The target is an arginine repressor from Planctomycetota: MRSRRIFCAYYSSMTPSSVKTARRDAIIELLQAEPVHNHAELAALLEARGHGVNQATLSRDLRDLGVVKGPDGYTLSGAGSPTPESSGQRLTLAVRQYLSSAVQAQNQVLLRTPPGGAQPLALALDGAGHADLLGTVAGDDTILLIAADGPGATGLLAWLEGLE

The starting design is a 71-residue minibinder: SSSSKDKEEYFFALAQALAINYAILKENPSEEAKKNFKDAAEAFIKFTKENGLSSPGFEKLIKLAEEAIKS

A model of the two together, with the target as the first chain:
């Protein structure tokens, strides 16, 4: 009985909302792993991972995630629909795209980004929100996160590391 | 420019002072800690207003600093 395949149990027990979340997580993983330049390429990669969808569904997913097509392929625009689910997915994309390093000092976490990356990452952090995040200051390639105490900053660091 | 970099460095220093003094006040409340946090908050607010500074999540810090000044 318990030798059943995780694959079969996974799909048979999933709700439509859980399937949508898993598919959108797969999109994020694919976009972080390699350059993707068009819908057909992304759809093929998703199908290979068990997330086959039609073009209309894929287009809605990309819109809700705030993903746009630029000269170097799909990237985060920051203009997606503001829901708790989509805000968390946009943060995951921004962390993977922009976060170079994170270091805790006392009740603070210092983030480094590529040049110009601090503002988009800070926007995604603000949109997602976190109970321990009292505020942020962002420059061009540096973000300071402020917590109430050391344990709060440790929680922020663990949170960001979990998104990488 | 170096002037823009100097402003950014000073802005970060003010934010760090605000953060450190907040933590000190919360861990070891005293009139000195309260004054130090209030002084850091006043410097932070003054600099941001004089230079028109803004960034995501910044309003939360301004609110925290304003509460310190009122108390």
């Amino acid at each position: 009985m318990r030798s059943r395949r995780i694959f079969c149990a996974y799909y048979s027990s999933m709700t439509p909302s859980s399937v949508k979340t898993a598919r959108r997580d797969a999109i994020i993983e694919l976009l972080q792993a390699e350059p993707v330049h068009n819908h057909a390429e992304l759809a093929a990669l998703l199908e290979a991972r068990g997330h086959g969808v039609n073009q209309a569904t894929l287009s809605r997913d990309l819109r809700d995630l705030g993903v746009v097509k630029g000269p170097d392929g799909y990237t985060l625009s920051g203009a997606g629909s503001p829901t708790p689910e989509s805000s968390g997915q946009r943060l995951t994309l921004a962390v993977r795209q922009y976060l170079s390093s994170a270091v805790q000092a006392q009740n603070q976490v210092l983030l480094r980004t590529p040049p110009g990356g601090a503002q988009p990452l800070a926007l995604a952090l603000d949109g997602a929100g976190h109970a321990d995040l009292l505020g942020t200051v962002a420059g061009d390639d540096t973000i300071l996160l402020i917590a109430a105490d050391g344990p709060g900053a440790t929680g922020l660091l663990a949170w960001l590391e979990g998104l990488e | 420019s170096s002037s823009s970099k100097d402003k950014e460095e000073y802005f970060f220093a003010l934010a760090q002072a605000l953060a450190i003094n907040y933590a000190i006040l919360k861990e070891n409340p005293s009139e000195e800690a309260k004054k130090n946090f209030k002084d850091a908050a006043e410097a932070f607010i003054k600099f941001t207003k004089e230079n028109g500074l803004s960034s995501p999540g910044f309003e939360k810090l301004i609110k925290l600093a304003e509460e310190a000044i009122k108390s």

The site is mostly strand. Target Leu134 through Ala138 offer both backbone hydrogen-bonding groups and nonpolar surface, alongside Leu144 and Ile146. Loops carrying Asn107, Gly139 and Ala148 and a helix carrying Ala122, Leu123 and Asp126 add to this face of the target. The binder meets it with helix 1, the loop around its Ser55 and Pro56, and the start of helix 3.

All structures and binding effects here come from computation, not measurement. Each step is compared with the template, meaning the best design so far.

The first step is Leu61Tyr, and the predicted binding call is a large loss. In binder helix 3, Leu61 rests against target Gly135, Thr136 and Ile146. Tyrosine keeps only Ile146, the binder shifts, and its Pro56 loses its hold on the target helix and on Thr136. The ring probably needs more room than the strand surface allows.

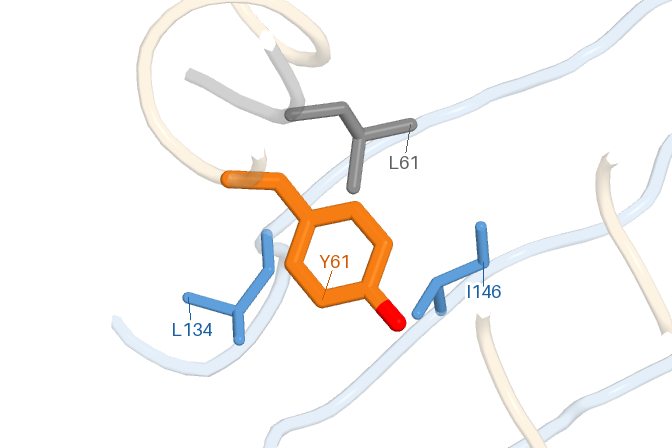
Leu61Tyr near target Leu134 and Ile146, with the old binder overlaid on the new pose, the old side chain gray, the new one orange and target residues blue. The close-ups each come from a single predicted structure, whose polar contacts are dashed; the text goes by what most predictions agree on, which may be fewer bonds.

With Tyr22Val and Lys70Asn together, the binder should bind more avidly than the template. In helix 1, the smaller valine gives up target Leu134 but keeps Ala148, and binder Lys26 now reaches target Asp149. Position 70, in helix 3, has no lasting contact either way. Trimming the ring may let this end of helix 1 settle, though neither substitution is tested alone. The pair becomes the new template.

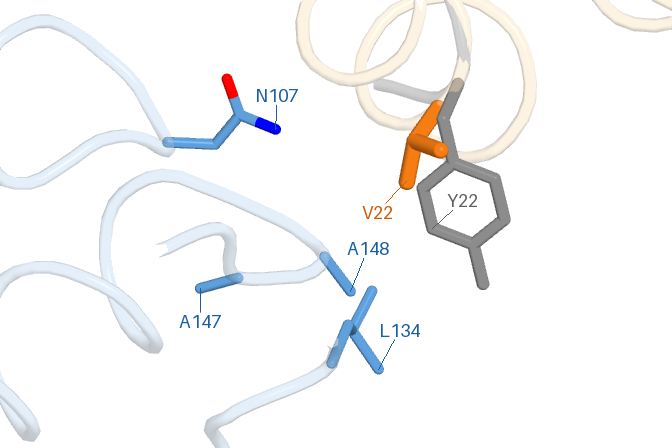
Tyr22Val beside target Asn107, Leu134, Ala147 and Ala148.

For Ser55Leu, predicted binding is lower. The loop serine sits against target Ala138 and hydrogen-bonds to its backbone, which a leucine side chain cannot do. Binder Lys60 and Leu61 pick up target Leu134, but binder Gln16 leaves target Leu144 and Pro56 leaves the target helix. The small hydroxyl seems to help position the loop.

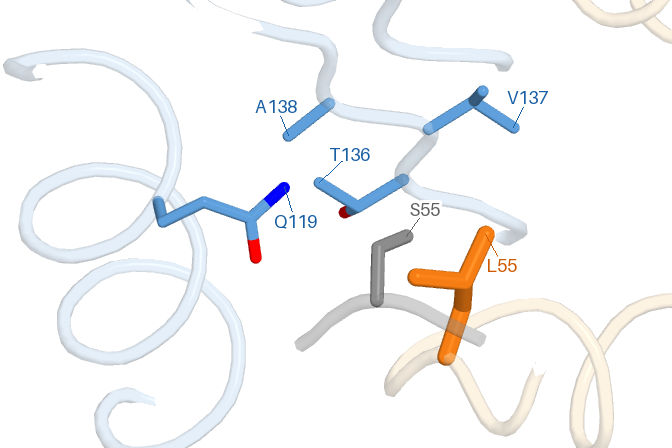
Ser55Leu with target Gln119, Thr136, Val137 and Ala138.

The computed call for Phe12Trp with Pro56Tyr is a large loss. Binder Phe12, in helix 1, lies across target Val137 to Gly139 and Thr142 to Leu144, whereas tryptophan reaches only Val137 and Leu144. In the loop, tyrosine trades the hydrogen bond with target Thr136 for one to the backbone of target Leu65. The binder moves, gaining some contacts and shedding others. Either larger ring could be displacing it.

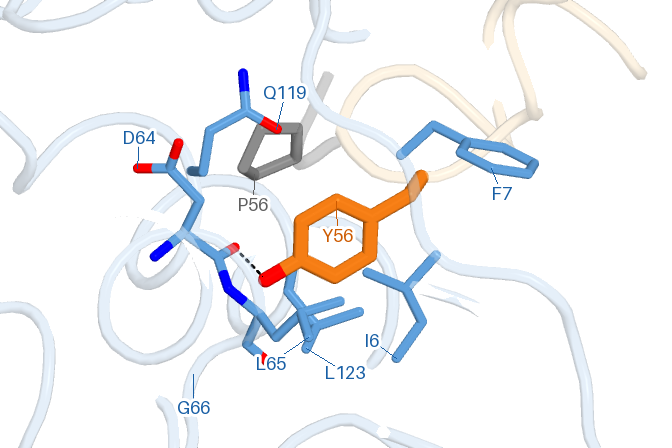
Pro56Tyr with the old binder overlaid on the new pose, among target residues including Leu65, Gln119 and Leu123.

A binder carrying Glu8His and Ser55Thr is expected to bind far less avidly than the template. Histidine removes a negative charge near target Asp141, which looks attractive, but it only grazes target Gly139, where glutamate was well seated. Threonine keeps a hydroxyl yet loses the bond to target Ala138, perhaps because its branch turns that hydroxyl away. The two effects cannot be separated.

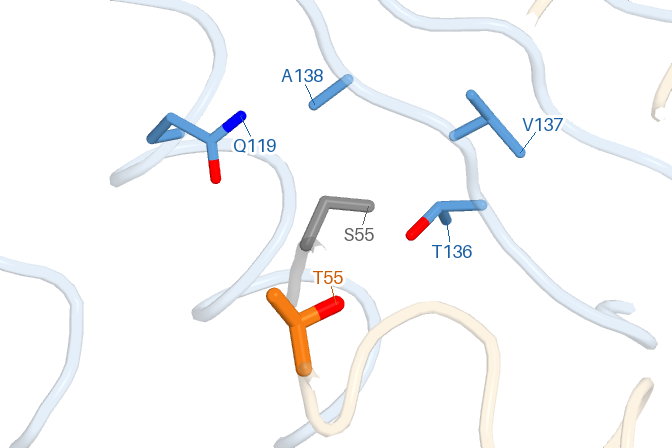
Ser55Thr near target Gln119 and Thr136 to Ala138.

For Gln16Tyr, modelled binding is lower. This helix 1 glutamine lies against target Leu144, while tyrosine leans on target Gln108 instead. A rigid ring may follow the leucine surface less well than a flexible chain.

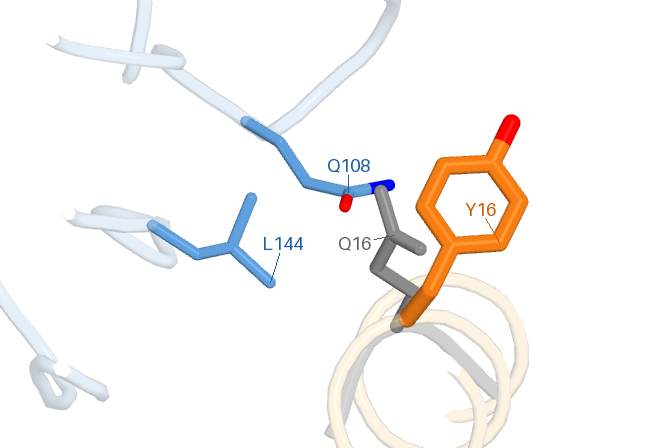
Gln16Tyr with target Gln108 and Leu144, the old binder superposed on the new pose.

Gly57Tyr comes out as a large predicted loss. The loop glycine pairs backbone to backbone with target Thr136. The variant cannot be placed reliably, so there are no new contacts to read, but such a close backbone approach plausibly leaves no room for a ring.

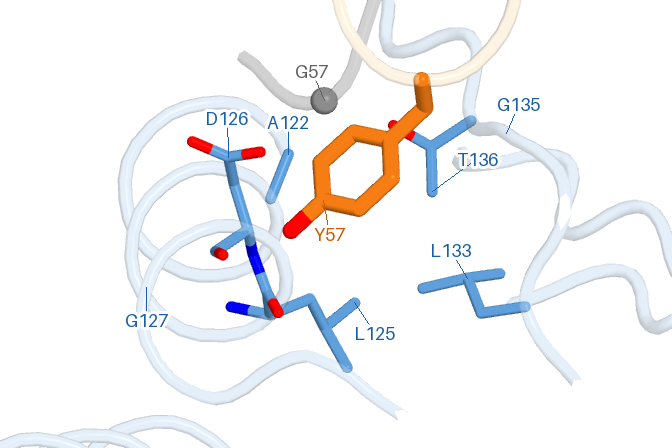
Gly57Tyr laid onto the template's pose, near target Ala122, Asp126, Gly135 and Thr136.

With Ile20Thr, the binder should bind about as avidly as the template. Isoleucine, in helix 1, only brushes target Gln108. Threonine hydrogen-bonds to it, while binder Leu61 loses target Gly135. A hydrogen bond at the rim competes with water and may add little, and the template keeps Ile20.

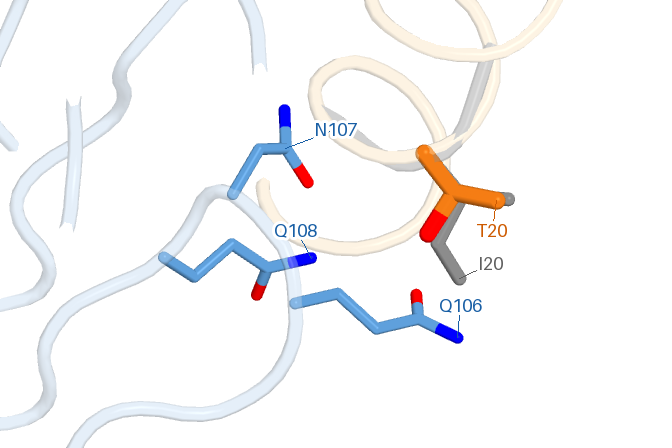
Ile20Thr beside target Gln106, Asn107 and Gln108.

For Ala19Thr, computed binding is much lower. Ala19, in helix 1, tucks against target Gln108 and Ile146 and makes a backbone hydrogen bond to target Asn107. Threonine keeps that bond and Ile146 but leans on Asn107 in place of Gln108, and binder Pro56 comes off the target helix. Extra bulk here seems to disturb the fit some distance away.

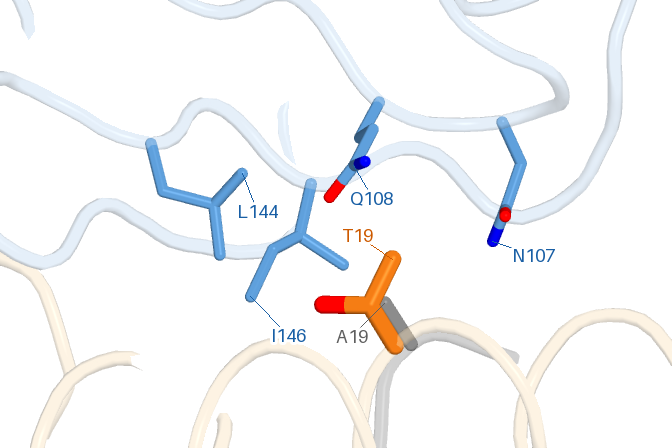
Ala19Thr among target Asn107, Gln108, Leu144 and Ile146.

The prediction for Ala19Asn with Ala23Ser is a large loss. The alanines sit a turn apart, with Ala23 against target Asn107, and the variant has no trustworthy placement. Crowding at position 19 would fit the threonine result, although the more polar serine may contribute.

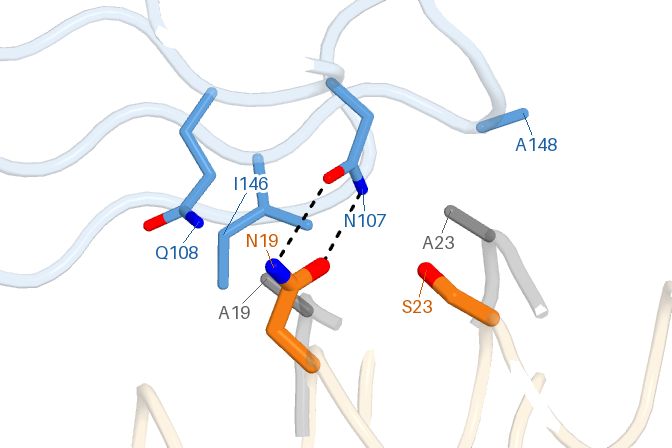
Ala19Asn and Ala23Ser with target Asn107, Gln108, Ile146 and Ala148.

The Phe58Tyr binder is expected to bind about as avidly as the template. At the start of helix 3, either ring makes only glancing contact with target Thr136. The added hydroxyl apparently finds nothing useful to do and is not kept.

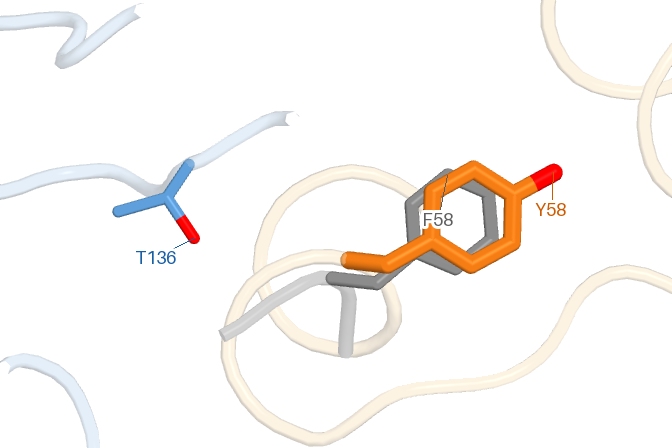
Phe58Tyr next to target Thr136.

For Ala19Val, predicted binding is much lower. No reliable arrangement replaces alanine's fit against target Gln108 and Ile146. Valine is nonpolar and shaped like threonine, so size or branching looks a likelier problem than polarity.

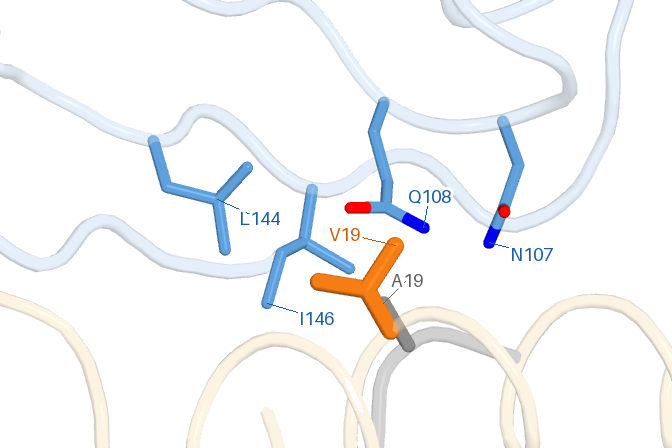
Ala19Val placed on the template's pose, with target Asn107, Gln108, Leu144 and Ile146.

The modelled binding call for Phe58Met is a gain. Where phenylalanine only skims target Thr136, methionine makes a backbone-to-backbone hydrogen bond with it. Since the bond belongs to the main chain, the side chain probably helps indirectly, its flexibility letting the binder draw up to the strand. Met58 joins the template.

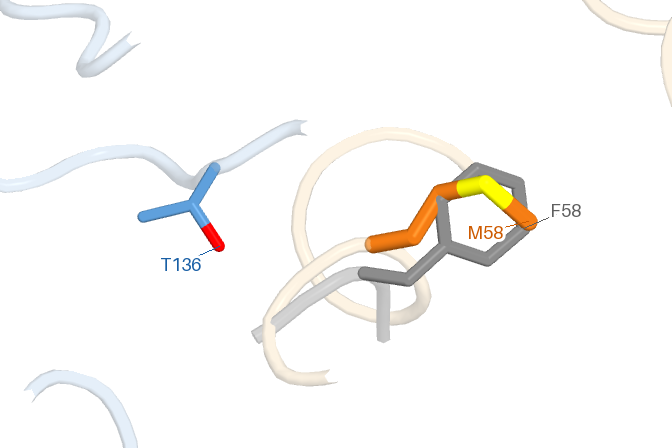
Phe58Met next to target Thr136.

With Phe12His and Gln16Phe, the binder should bind far less avidly than this template. Histidine puts a smaller, polar ring on the patch around target Val137, and phenylalanine replaces a flexible chain lying on target Gln108 and Leu144. Either could hurt, and there is no dependable structure to decide between them.

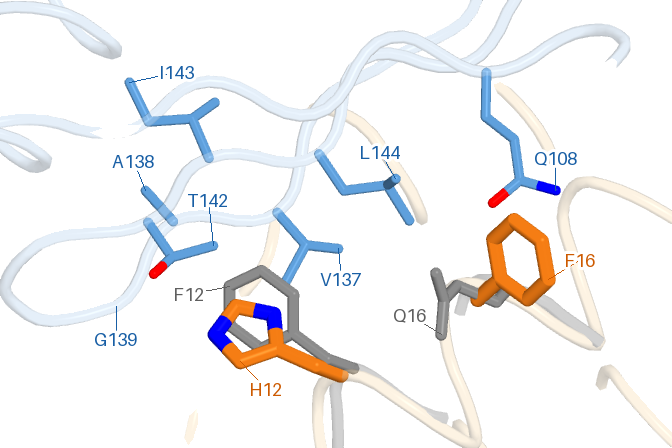
Phe12His and Gln16Phe laid onto the template's pose, near target Gln108, Val137, Gly139 and Leu144.

For Ile20Pro, expected binding is much lower. Isoleucine lightly touches target Gln106 to Gln108, and proline just grazes Asn107, so little direct contact is at stake. However, binder Ala23 loses target Asn107. Proline lacks the backbone NH that a helix needs and probably distorts helix 1.

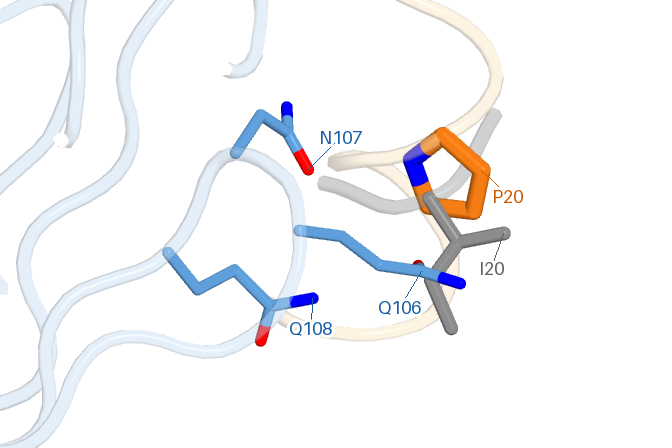
Ile20Pro beside target Gln106, Asn107 and Gln108.

Ala19His is computed to be a large loss. The variant has no credible bound position, consistent with an imidazole being too big for the space alanine fills by target Gln108 and Ile146.

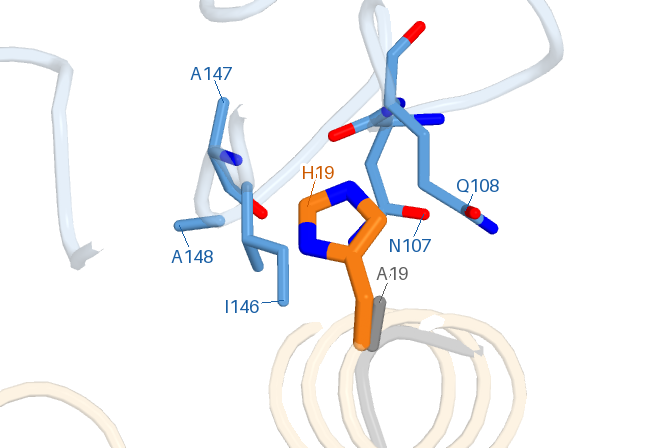
Ala19His set on the template's pose, with target Asn107, Gln108 and Ile146 to Ala148.

The Gln16Lys binder should bind about as avidly as the template. Lysine lets go of target Gln108 but stays on Leu144, the contact tyrosine lost. This suggests that a flexible chain reaching the leucine matters more than the group at its tip. Gln16 stays.

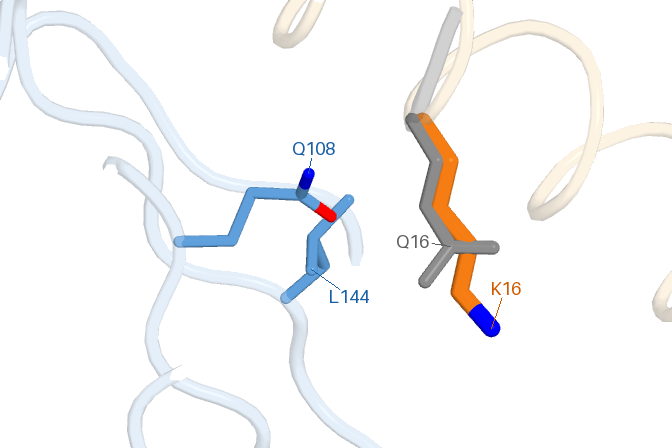
Gln16Lys with target Gln108 and Leu144.

For Phe12Asn with Pro56Glu, predicted binding is much lower. The complex is too uncertain to give new contacts. Both substitutions put polar groups where nonpolar rings covered the target, around Val137 and at Ala122 and Leu123 respectively, so lost hydrophobic packing is a reasonable guess.

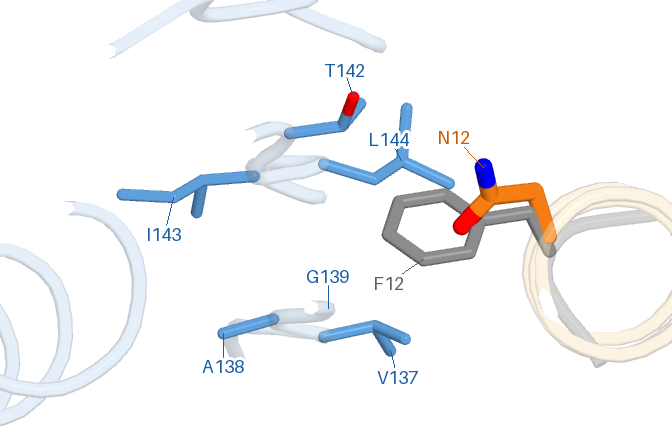
Phe12Asn with target Val137 to Gly139 and Thr142 to Leu144.

The best design overall carries Tyr22Val, Phe58Met and Lys70Asn. Its interface is modelled with confidence, and it is predicted to bind far better than the start.

Its sequence is: SSSSKDKEEYFFALAQALAINVAILKENPSEEAKKNFKDAAEAFIKFTKENGLSSPGMEKLIKLAEEAINS

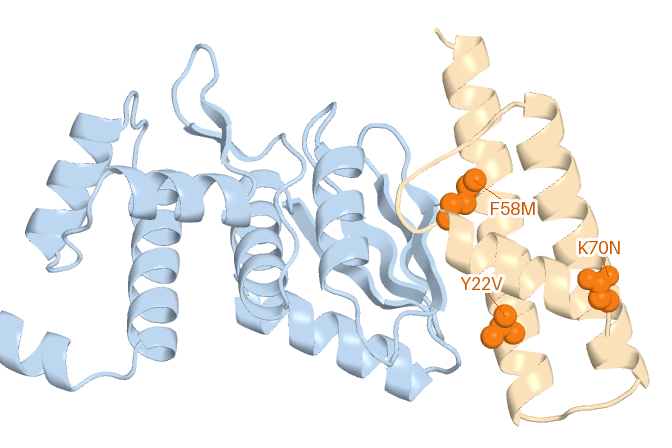
The whole final complex, with the target pale blue, the binder pale orange and the side chains from Tyr22Val, Phe58Met and Lys70Asn as orange spheres.

The predictions favor a binder that lies close against the target's strands. On helix 1, that means phenylalanine at 12 over target Val137 and Leu144, a flexible glutamine or lysine at 16, and alanine at 19 against target Gln108 and Ile146. The case for Ala19 is the firmest, since Phe12 is only ever changed alongside another residue. Farther along, the favored design has the smaller valine at 22 and a salt bridge from binder Lys26 to target Asp149.

In the binder's loop and helix 3, the predictions favor Ser55 bonded to target Ala138, the backbones of Pro56, Gly57 and Met58 bonded to target Thr136, and leucine at 61 on target Ile146. They argue against anything larger than alanine at 19, proline at 20, leucine at 55, and aromatic rings at 16, 57 or 61. On this surface, added bulk is generally predicted to cost more than it brings.